Biochemist: The target is a helix-turn-helix DNA binding domain protein: MLCKLTTIKELDELPDGTTIEIEDRRGTRLYKEAGHWRSPTKTATQNMIAYVNVRRWGVTVIERGPSK

The starting nanobody, numbered sequentially rather than by an antibody scheme, is: QVQLQESGGGLVQAGGSLRLSCAASGNTYSIDLMGWYRQAPGKERELVASIFSDGGIYYADSVKGRFTISRDNAKNTVYLQMNSLKPEDTAVYYCAAVVRLGGYSGRRGGDSEQYWGQGTQVTVSS

Folding the sequences together gives this model.
Amino acid sequence: MLCKLTTIKELDELPDGTTIEIEDRRGTRLYKEAGHWRSPTKTATQNMIAYVNVRRWGVTVIERGPSK
Amino acid sequence: QVQLQESGGGLVQAGGSLRLSCAASGNTYSIDLMGWYRQAPGKERELVASIFSDGGIYYADSVKGRFTISRDNAKNTVYLQMNSLKPEDTAVYYCAAVVRLGGYSGRRGGDSEQYWGQGTQVTVSS
């Protein structure tokens, strides 16, 4: 059973290496690297996209990164 | 679609202040979040501050206490007041907006798209 997060604080506390899925039409996945949310298909970090989606619909943690 | 126009960049001595403005035009009703990114030479573009349409605010740790984001809803404009500037703040600052695309029926929400302004240079000399 996958964890659903609903706040920016929860996103910020996830470790690098975490993958989340936002609740858009395509199930876009973002991964955390060097403190930023990223897309494999876009060059700009996706932090604002993650923030909008977590607040509006929540995001699902697909795989957590290693503990700090 | 949304267009973003930044202004207010420039050259300032360390310890000084600048105020950036970003005016949004076009389909501004759909904007959920506006904010500022910056990109220093040789570095990736990073989020600095953002403000939700309902007033929620985020700041990067490196600018907390020094920068203030605000908005004028009547003008669809956001501002970044930058105080106690350091040479490390030197970067091109980009306005960004996340826009809700039309809703999708079913269990998932609608898509979002991020729009960018052209960027404005901030240079902080020692």
């Amino acid at each position: 059973m996958l964890c659903k997060l609903t706040t920016i604080k929860e996103l910020d506390e996830l470790p690098d290496g975490t993958t989340i899925e936002i609740e858009d039409r395509r199930g876009t996945r973002l991964y955390k690297e060097a403190g930023h949310w990223r897309s494999p298909t876009k060059t700009a970090t996706q932090n604002m996209i993650a923030y909008v989606n977590v607040r509006r619909w929540g995001v699902t943690v697909i795989e957590r990164g290693p503990s700090k | 679609q949304v267009q973003l126009q930044e202004s207010g960049g420039g050259l300032v001595q360390a310890g000084g202040s600048l105020r950036l403005s970003c005016a949004a035009s076009g389909n501004t009703y759909s904007i959920d979040l506006m904010g500022w990114y910056r990109q220093a030479p040789g570095k990736e573009r990073e989020l600095v501050a953002s403000i939700f349409s309902d007033g929620g605010i985020y700041y990067a740790d490196s600018v907390k206490g020094r920068f203030t984001i605000s908005r004028d809803n009547a003008k669809n404009t956001v501002y970044l007041q930058m105080n106690s500037l350091k040479p490390e703040d030197t970067a091109v600052y980009y306005c960004a907006a996340v826009v809700r695309l039309g809703g999708y029926s079913g269990r998932r929400g609608g898509d979002s798209e991020q729009y960018w302004g052209q960027g404005t240079q901030v240079t902080v000399s020692s």

Structural biologist: Every structure and binding outcome here is computed, not measured in an experiment.

Biochemist: What do G35→S, G56→A and R108→D do to the nanobody?

Structural biologist: The variant is expected to be a weaker binder. In CDR3, R108 forms salt bridges with target E21 and E23, whereas aspartate brings like charge toward them and hardly makes contact. In CDR2, A56 remains peripheral. S35 in CDR1 presses against target M48, while the binder's Y37 and L47 lose contacts there, so crowding may contribute.

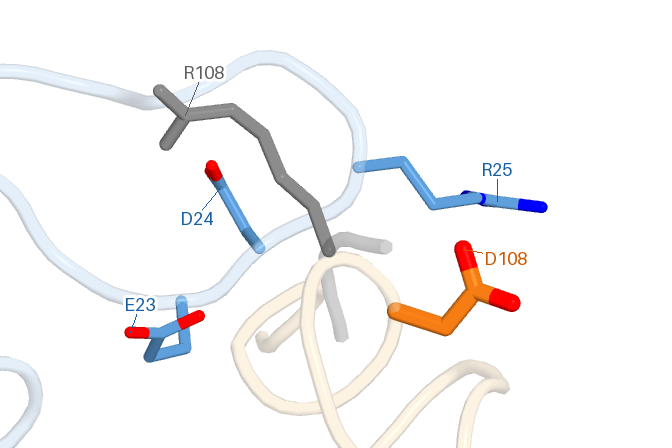
R108→D near target E23, D24 and R25, with the old binder laid onto the new pose, the old side chain gray, the new orange and target residues blue. Only one of the repeated predictions is pictured each time, with dashes for its possible hydrogen bonds; only those that persist from model to model count as bonds in the text.

Biochemist: How about F52→M with G109→R?

Structural biologist: That ranks worse than the start. The F52 ring in CDR2 lies against target I8, Y51, V52 and R55, but methionine keeps only Y51 and R55. R109 gains contact with target W57, so the poorer hydrophobic fit at 52 is the likelier cost.

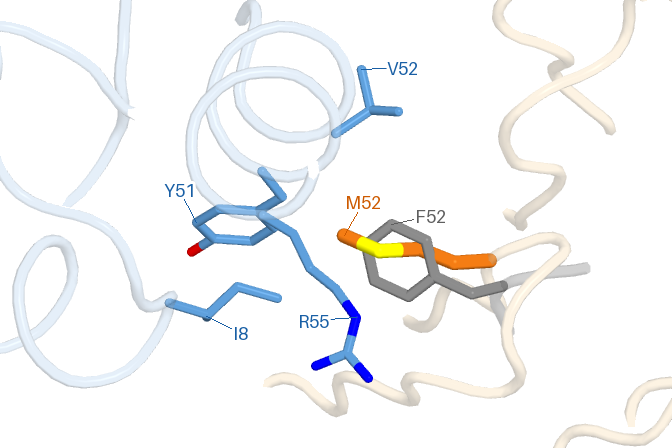
F52→M beside target I8, Y51, V52 and R55.

Biochemist: And M34→L with R108→K?

Structural biologist: They are predicted to be tolerated, with no real change. Either residue at 34 only grazes target M48. Lysine keeps the positive charge but loses the salt bridges to target E21 and E23, suggesting that these are dispensable.

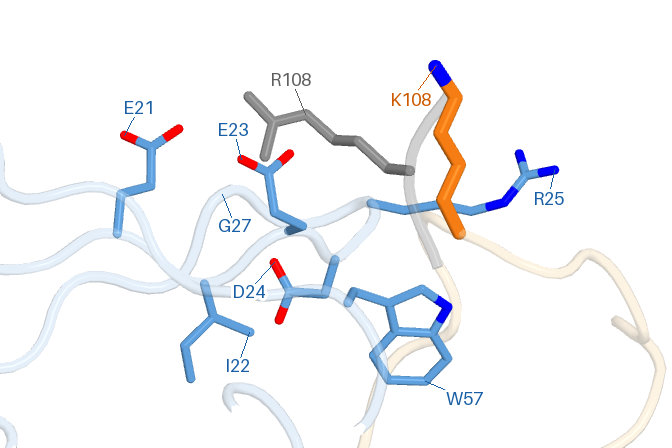
R108→K near target E21, E23, R25 and W57.

Biochemist: What comes of F52→V, D54→Y, D111→W and S112→G?

Structural biologist: The variant is far less likely to bind, by the model, and has no reliable placement on the target. It removes the ring at 52, D54's salt bridge to target R55 and D111's to target R25. S112 has little contact to lose. Without a pose, I cannot apportion the blame.

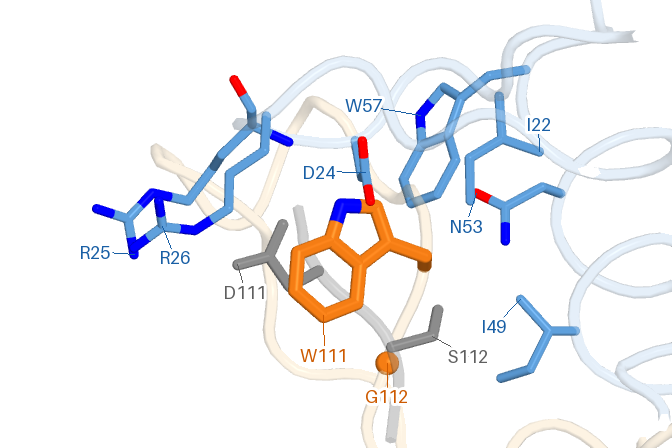
D111→W and S112→G laid onto the earlier design's pose, near target R25, R26, I49 and N53.

Biochemist: What about L33→Y, D54→S, A97→P and D111→N?

Structural biologist: These are predicted to be severely damaging, again leaving the pose uncertain. Both aspartates lose the charge that pairs with target arginines. Tyrosine may be too bulky where L33 meets target M48 and V52, and proline could distort the base of CDR3.

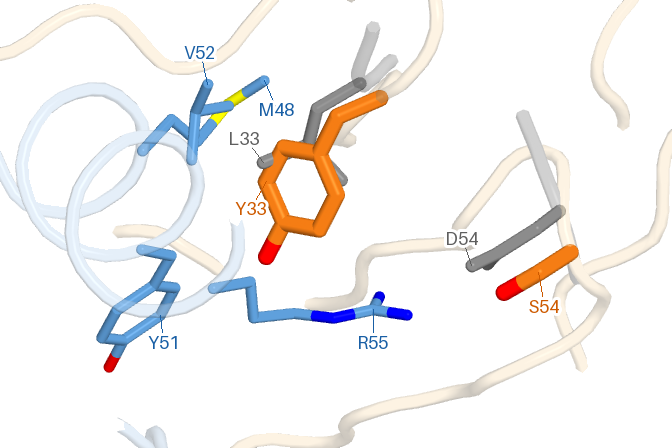
L33→Y and D54→S laid onto the earlier design's pose, beside target M48, Y51, V52 and R55.

Biochemist: How does M34→V with V98→M fare?

Structural biologist: It is predicted to destabilize the complex. V34 stays marginal, and M98 in CDR3 meets the same target residues as valine: M48, I49 and V52. Binder D32 and W116 lose packing against target R56 and A44, so the longer side chain may disturb the fit.

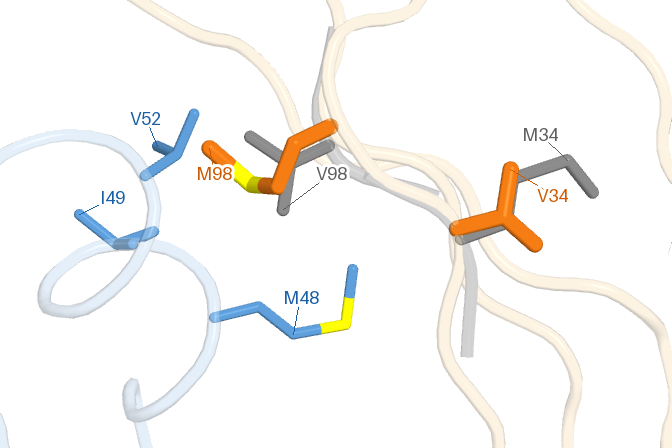
V98→M and M34→V beside target M48, I49 and V52.

Biochemist: Suppose we take R100→W and G109→Y?

Structural biologist: The variant ranks about level with the start. Tryptophan removes a positive charge near target R56 and rests against R56 and W57. Tyrosine, however, loses G109's backbone hydrogen bond to target E23, so gain and loss may cancel.

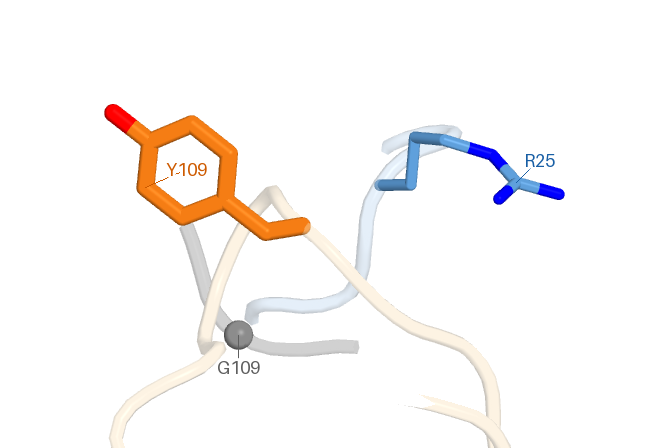
G109→Y near target R25, with the old binder laid onto the new pose.

Biochemist: What happens with A96→W, V98→T, Y104→F and G109→P?

Structural biologist: I would expect a much weaker binder, and no trustworthy pose emerges. A96 sits against target M48, probably without room for tryptophan, and threonine puts a hydroxyl into V98's hydrophobic surroundings. Proline restricts the backbone that bonds to target E23, while Y104 has no consistent contact to lose.

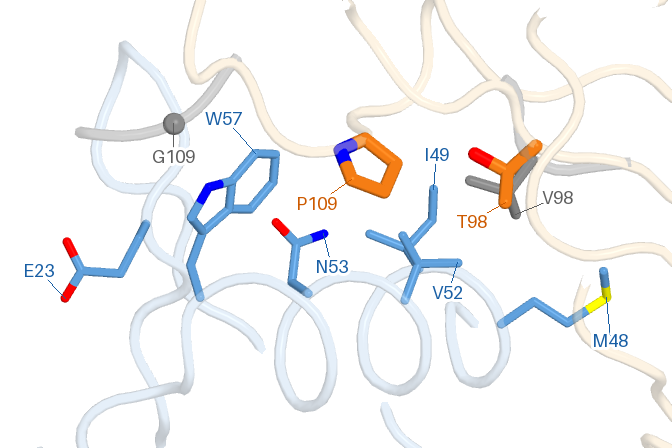
G109→P and V98→T laid onto the earlier design's pose, near target E23, M48, I49 and V52.

Biochemist: And Y58→K, V98→W and G109→R?

Structural biologist: Together they rank worse. K58 in CDR2 gains a salt bridge to target D12, and R109 one to target E23. But W98 trades target M48 for W57, and binder Y37 loses its hydrogen bond to M48's backbone. Bulk at 98 may outweigh the new charge pairs.

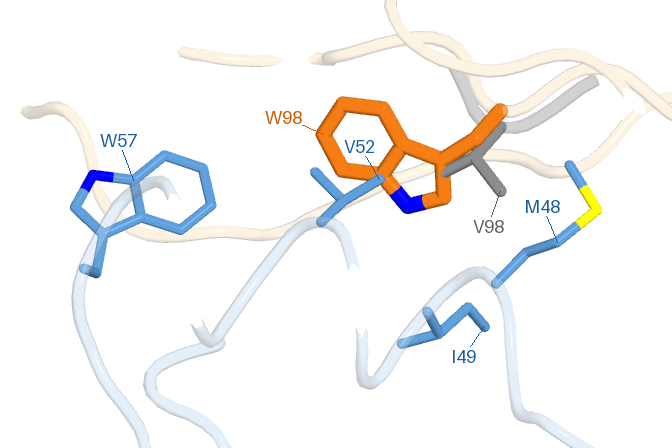
V98→W among target M48, I49, V52 and W57.

Biochemist: What is the result of D32→E, M34→R, Y58→R and G110→P?

Structural biologist: This variant is expected to be a stronger binder and becomes the running best, so all four replacements carry forward. R58 keeps tyrosine's contact with target Y51, adds I8 and forms a salt bridge with D12. P110 settles against target W57, E32 preserves the salt bridge to target R56, and R34 remains marginal. The gains at 58 and 110 are plausible causes, though neither is isolated.

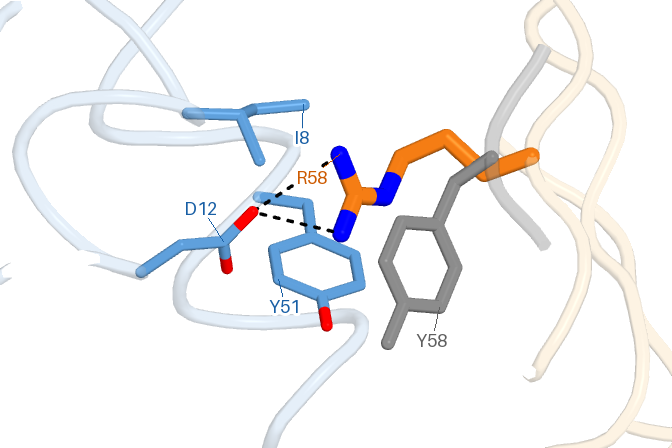
Y58→R beside target I8, D12 and Y51.

Biochemist: From there, what do R58→W and S112→N do?

Structural biologist: They are predicted to be tolerated without benefit, so the running best stands. Tryptophan loses target I8 but retains Y51 and hydrogen-bonds to D12, perhaps substituting for the salt bridge. Position 112 exchanges a backbone hydrogen bond with target R26 for a hydrogen bond to target N53.

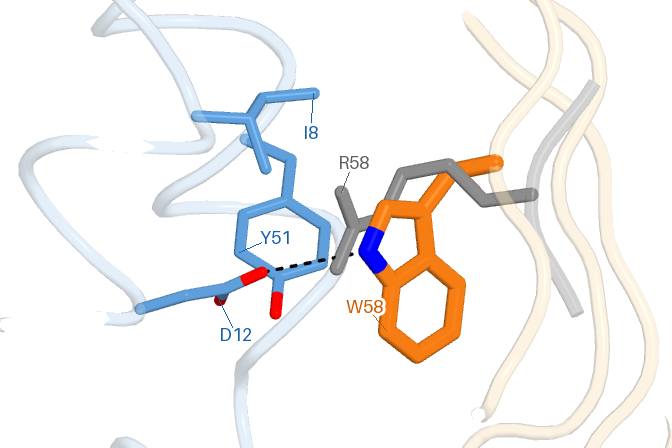
R58→W beside target I8, D12 and Y51.

Biochemist: How about F52→Y, D54→G and R58→S?

Structural biologist: That variant is less likely to bind, by the model. Y52 keeps most of the ring's contacts and hydrogen-bonds to the backbone of target Y51. G54 and S58 lose touch with the target, forfeiting salt bridges to R55 and D12, which probably accounts for the decline.

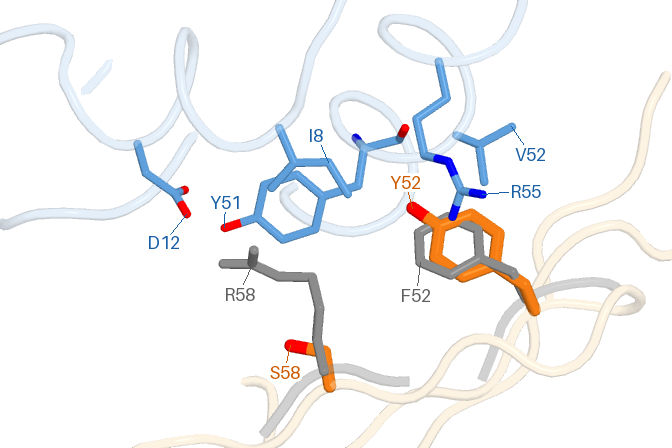
F52→Y and R58→S near target I8, D12, Y51, V52 and R55.

Biochemist: What of P110→F, D111→W, S112→L and E113→D?

Structural biologist: The set is predicted to be damaging. F110 still meets target W57, and L112 reaches target V52 and W57. But W111 gives up the salt bridge to target R25, and the shorter D113 loses those to target R26 and K42. Hydrophobic contact seems a poor exchange beside these basic residues.

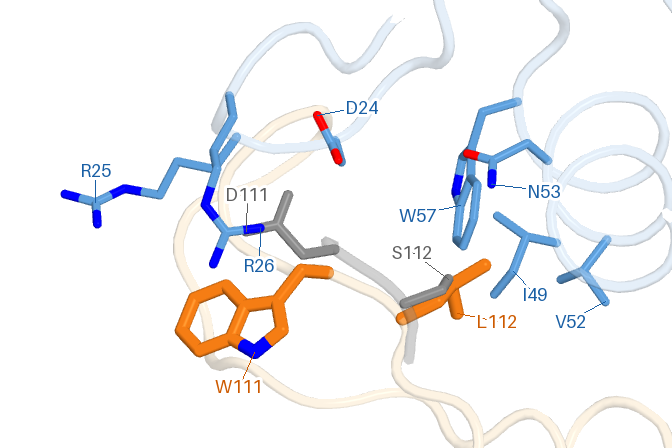
D111→W and S112→L near target R25, R26, V52 and W57.

Biochemist: And E32→N, R58→Y, Y104→V and D111→P?

Structural biologist: They rank worse than the running best. The salt bridges from 32, 58 and 111 to target R56, D12 and R25 disappear, although each position keeps some packing. V104 also loses tyrosine's contact with target W57. Charge pairing appears to matter, at least collectively.

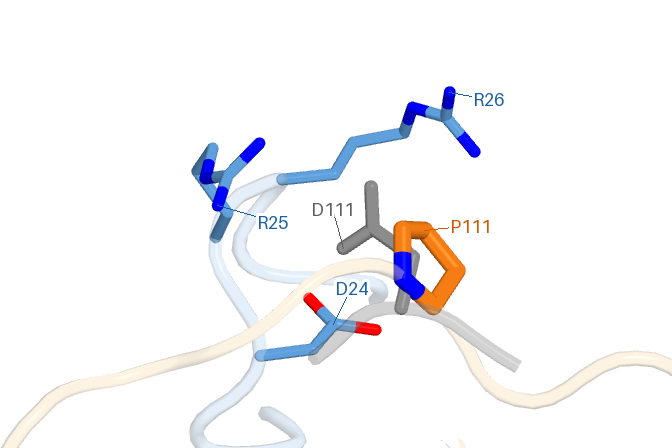
D111→P beside target D24, R25 and R26.

Biochemist: What do L101→I and Q114→M bring?

Structural biologist: They are predicted to stabilize the complex, and both join the running best. In CDR3, I101 keeps leucine's backbone hydrogen bond to target R25. M114 contacts target M48 as well as I49, a hydrophobic pair that should suit methionine better than glutamine. Framework Y37 and R45 also gain contacts with target T45 and A44, respectively.

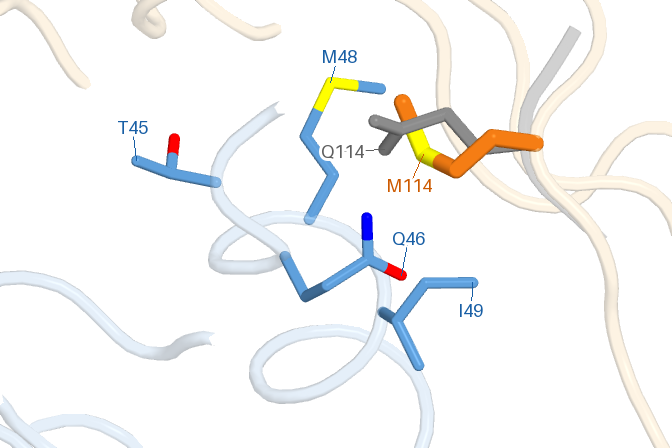
Q114→M beside target T45, Q46, M48 and I49.

Biochemist: How does F52→Y with V99→R fare?

Structural biologist: The variant is far less likely to bind, by the model. Y52 retains target R55 but loses I8 and Y51, and binder S112 and E113 let go of target R26. Neither residue at 99 contacts the target consistently, so any effect there is probably indirect, perhaps through the shape of CDR3.

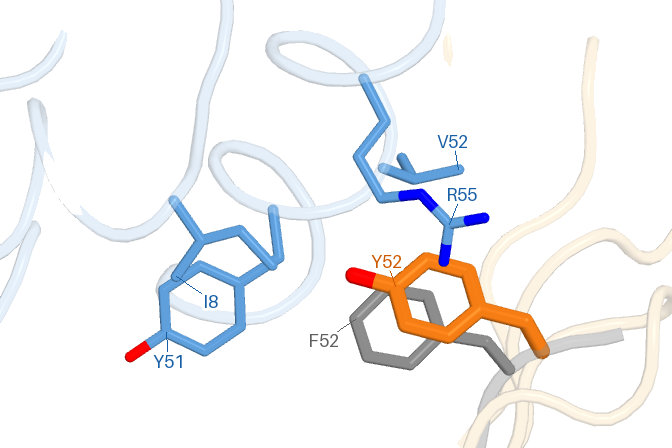
F52→Y near target I8, Y51, V52 and R55.

Biochemist: And F52→Y with G56→D and S112→D?

Structural biologist: This is expected to be a much stronger binder, and it becomes the running best with all three replacements. Y52 lies against target I8, V52 and R55, while binder L33, E44 and R45 gain contacts with target Y51, T45 and T43. D56 only brushes target I8 and R55, and D112 loses serine's hydrogen bonds. The acids may complement nearby target arginines, but the contacts do not explain so large a gain. Tyrosine's success here does make V99→R the likelier culprit in the previous variant.

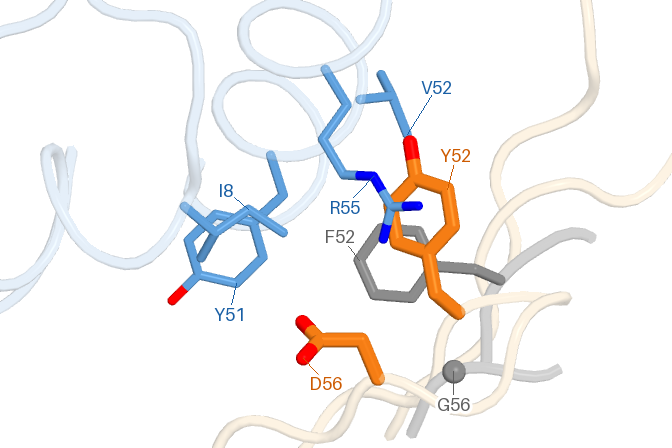
F52→Y and G56→D beside target I8, Y51, V52 and R55.

Biochemist: What happens with G35→A, A96→L and D112→S?

Structural biologist: They are predicted to destabilize the complex, and the pose shifts. S112 recovers hydrogen bonds to target R26 and N53, but binder L33 loses target Y51 and binder Y37 loses target T45. A35 no longer grazes target M48, while L96 still meets it. The added bulk may displace the nanobody, though losing the charge at 112 could also contribute.

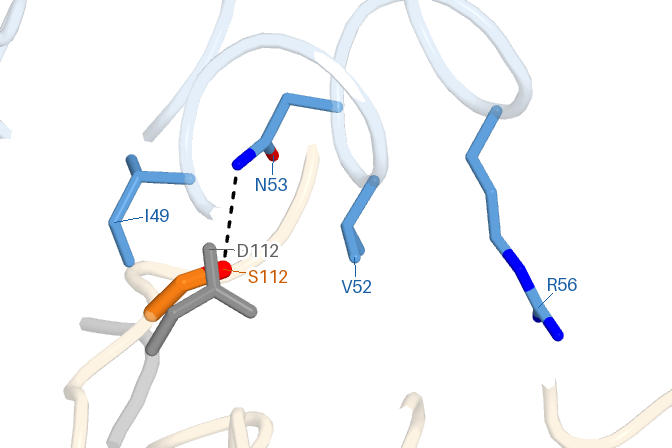
D112→S near target I49, V52, N53 and R56.

Biochemist: Which design is best overall?

Structural biologist: It is the one carrying D32→E, M34→R, F52→Y, G56→D, Y58→R, L101→I, G110→P, S112→D and Q114→M. It ranks far better than the start, and its predicted interface is confident.

Its sequence is: QVQLQESGGGLVQAGGSLRLSCAASGNTYSIELRGWYRQAPGKERELVASIYSDGDIRYADSVKGRFTISRDNAKNTVYLQMNSLKPEDTAVYYCAAVVRIGGYSGRRGPDDEMYWGQGTQVTVSS

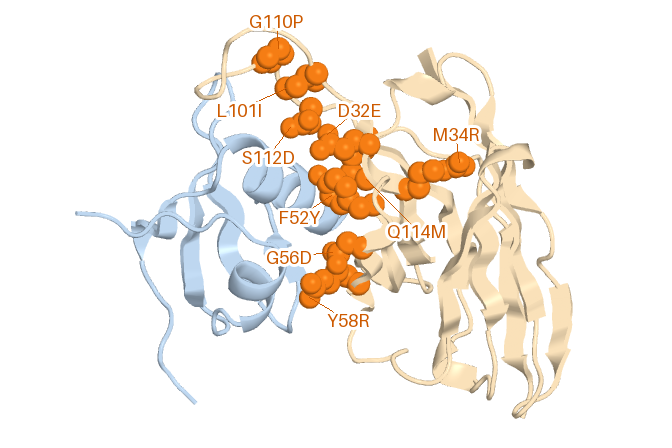
The whole final complex, with the target pale blue, the binder pale orange and side chains that differ from the start as orange spheres.

Biochemist: So what does this target want from a binder?

Structural biologist: The predictions favor a close hydrophobic fit around the target helix bearing M48, I49, Y51 and V52, supplied by binder L33, Y37, L47, A96, V98 and M114. They favor an aromatic ring at binder position 52, against target I8, V52 and R55. The framework matters too, with Y37, R45 and L47 hydrogen-bonding to the target's T43–T45 loop.

Around that core, they favor complementary charges: acids at binder positions 32, 44 and 54 for target R56, R38 and R55, and at 58 a long side chain such as arginine that can lie on target Y51 and bond to D12.

They argue against enlarging binder positions 35, 96 or 98, putting arginine at 99, or removing the ring at 52 or the acids at 54 and 111. Each of those changes comes with others, however, so these warnings are inferences from combinations.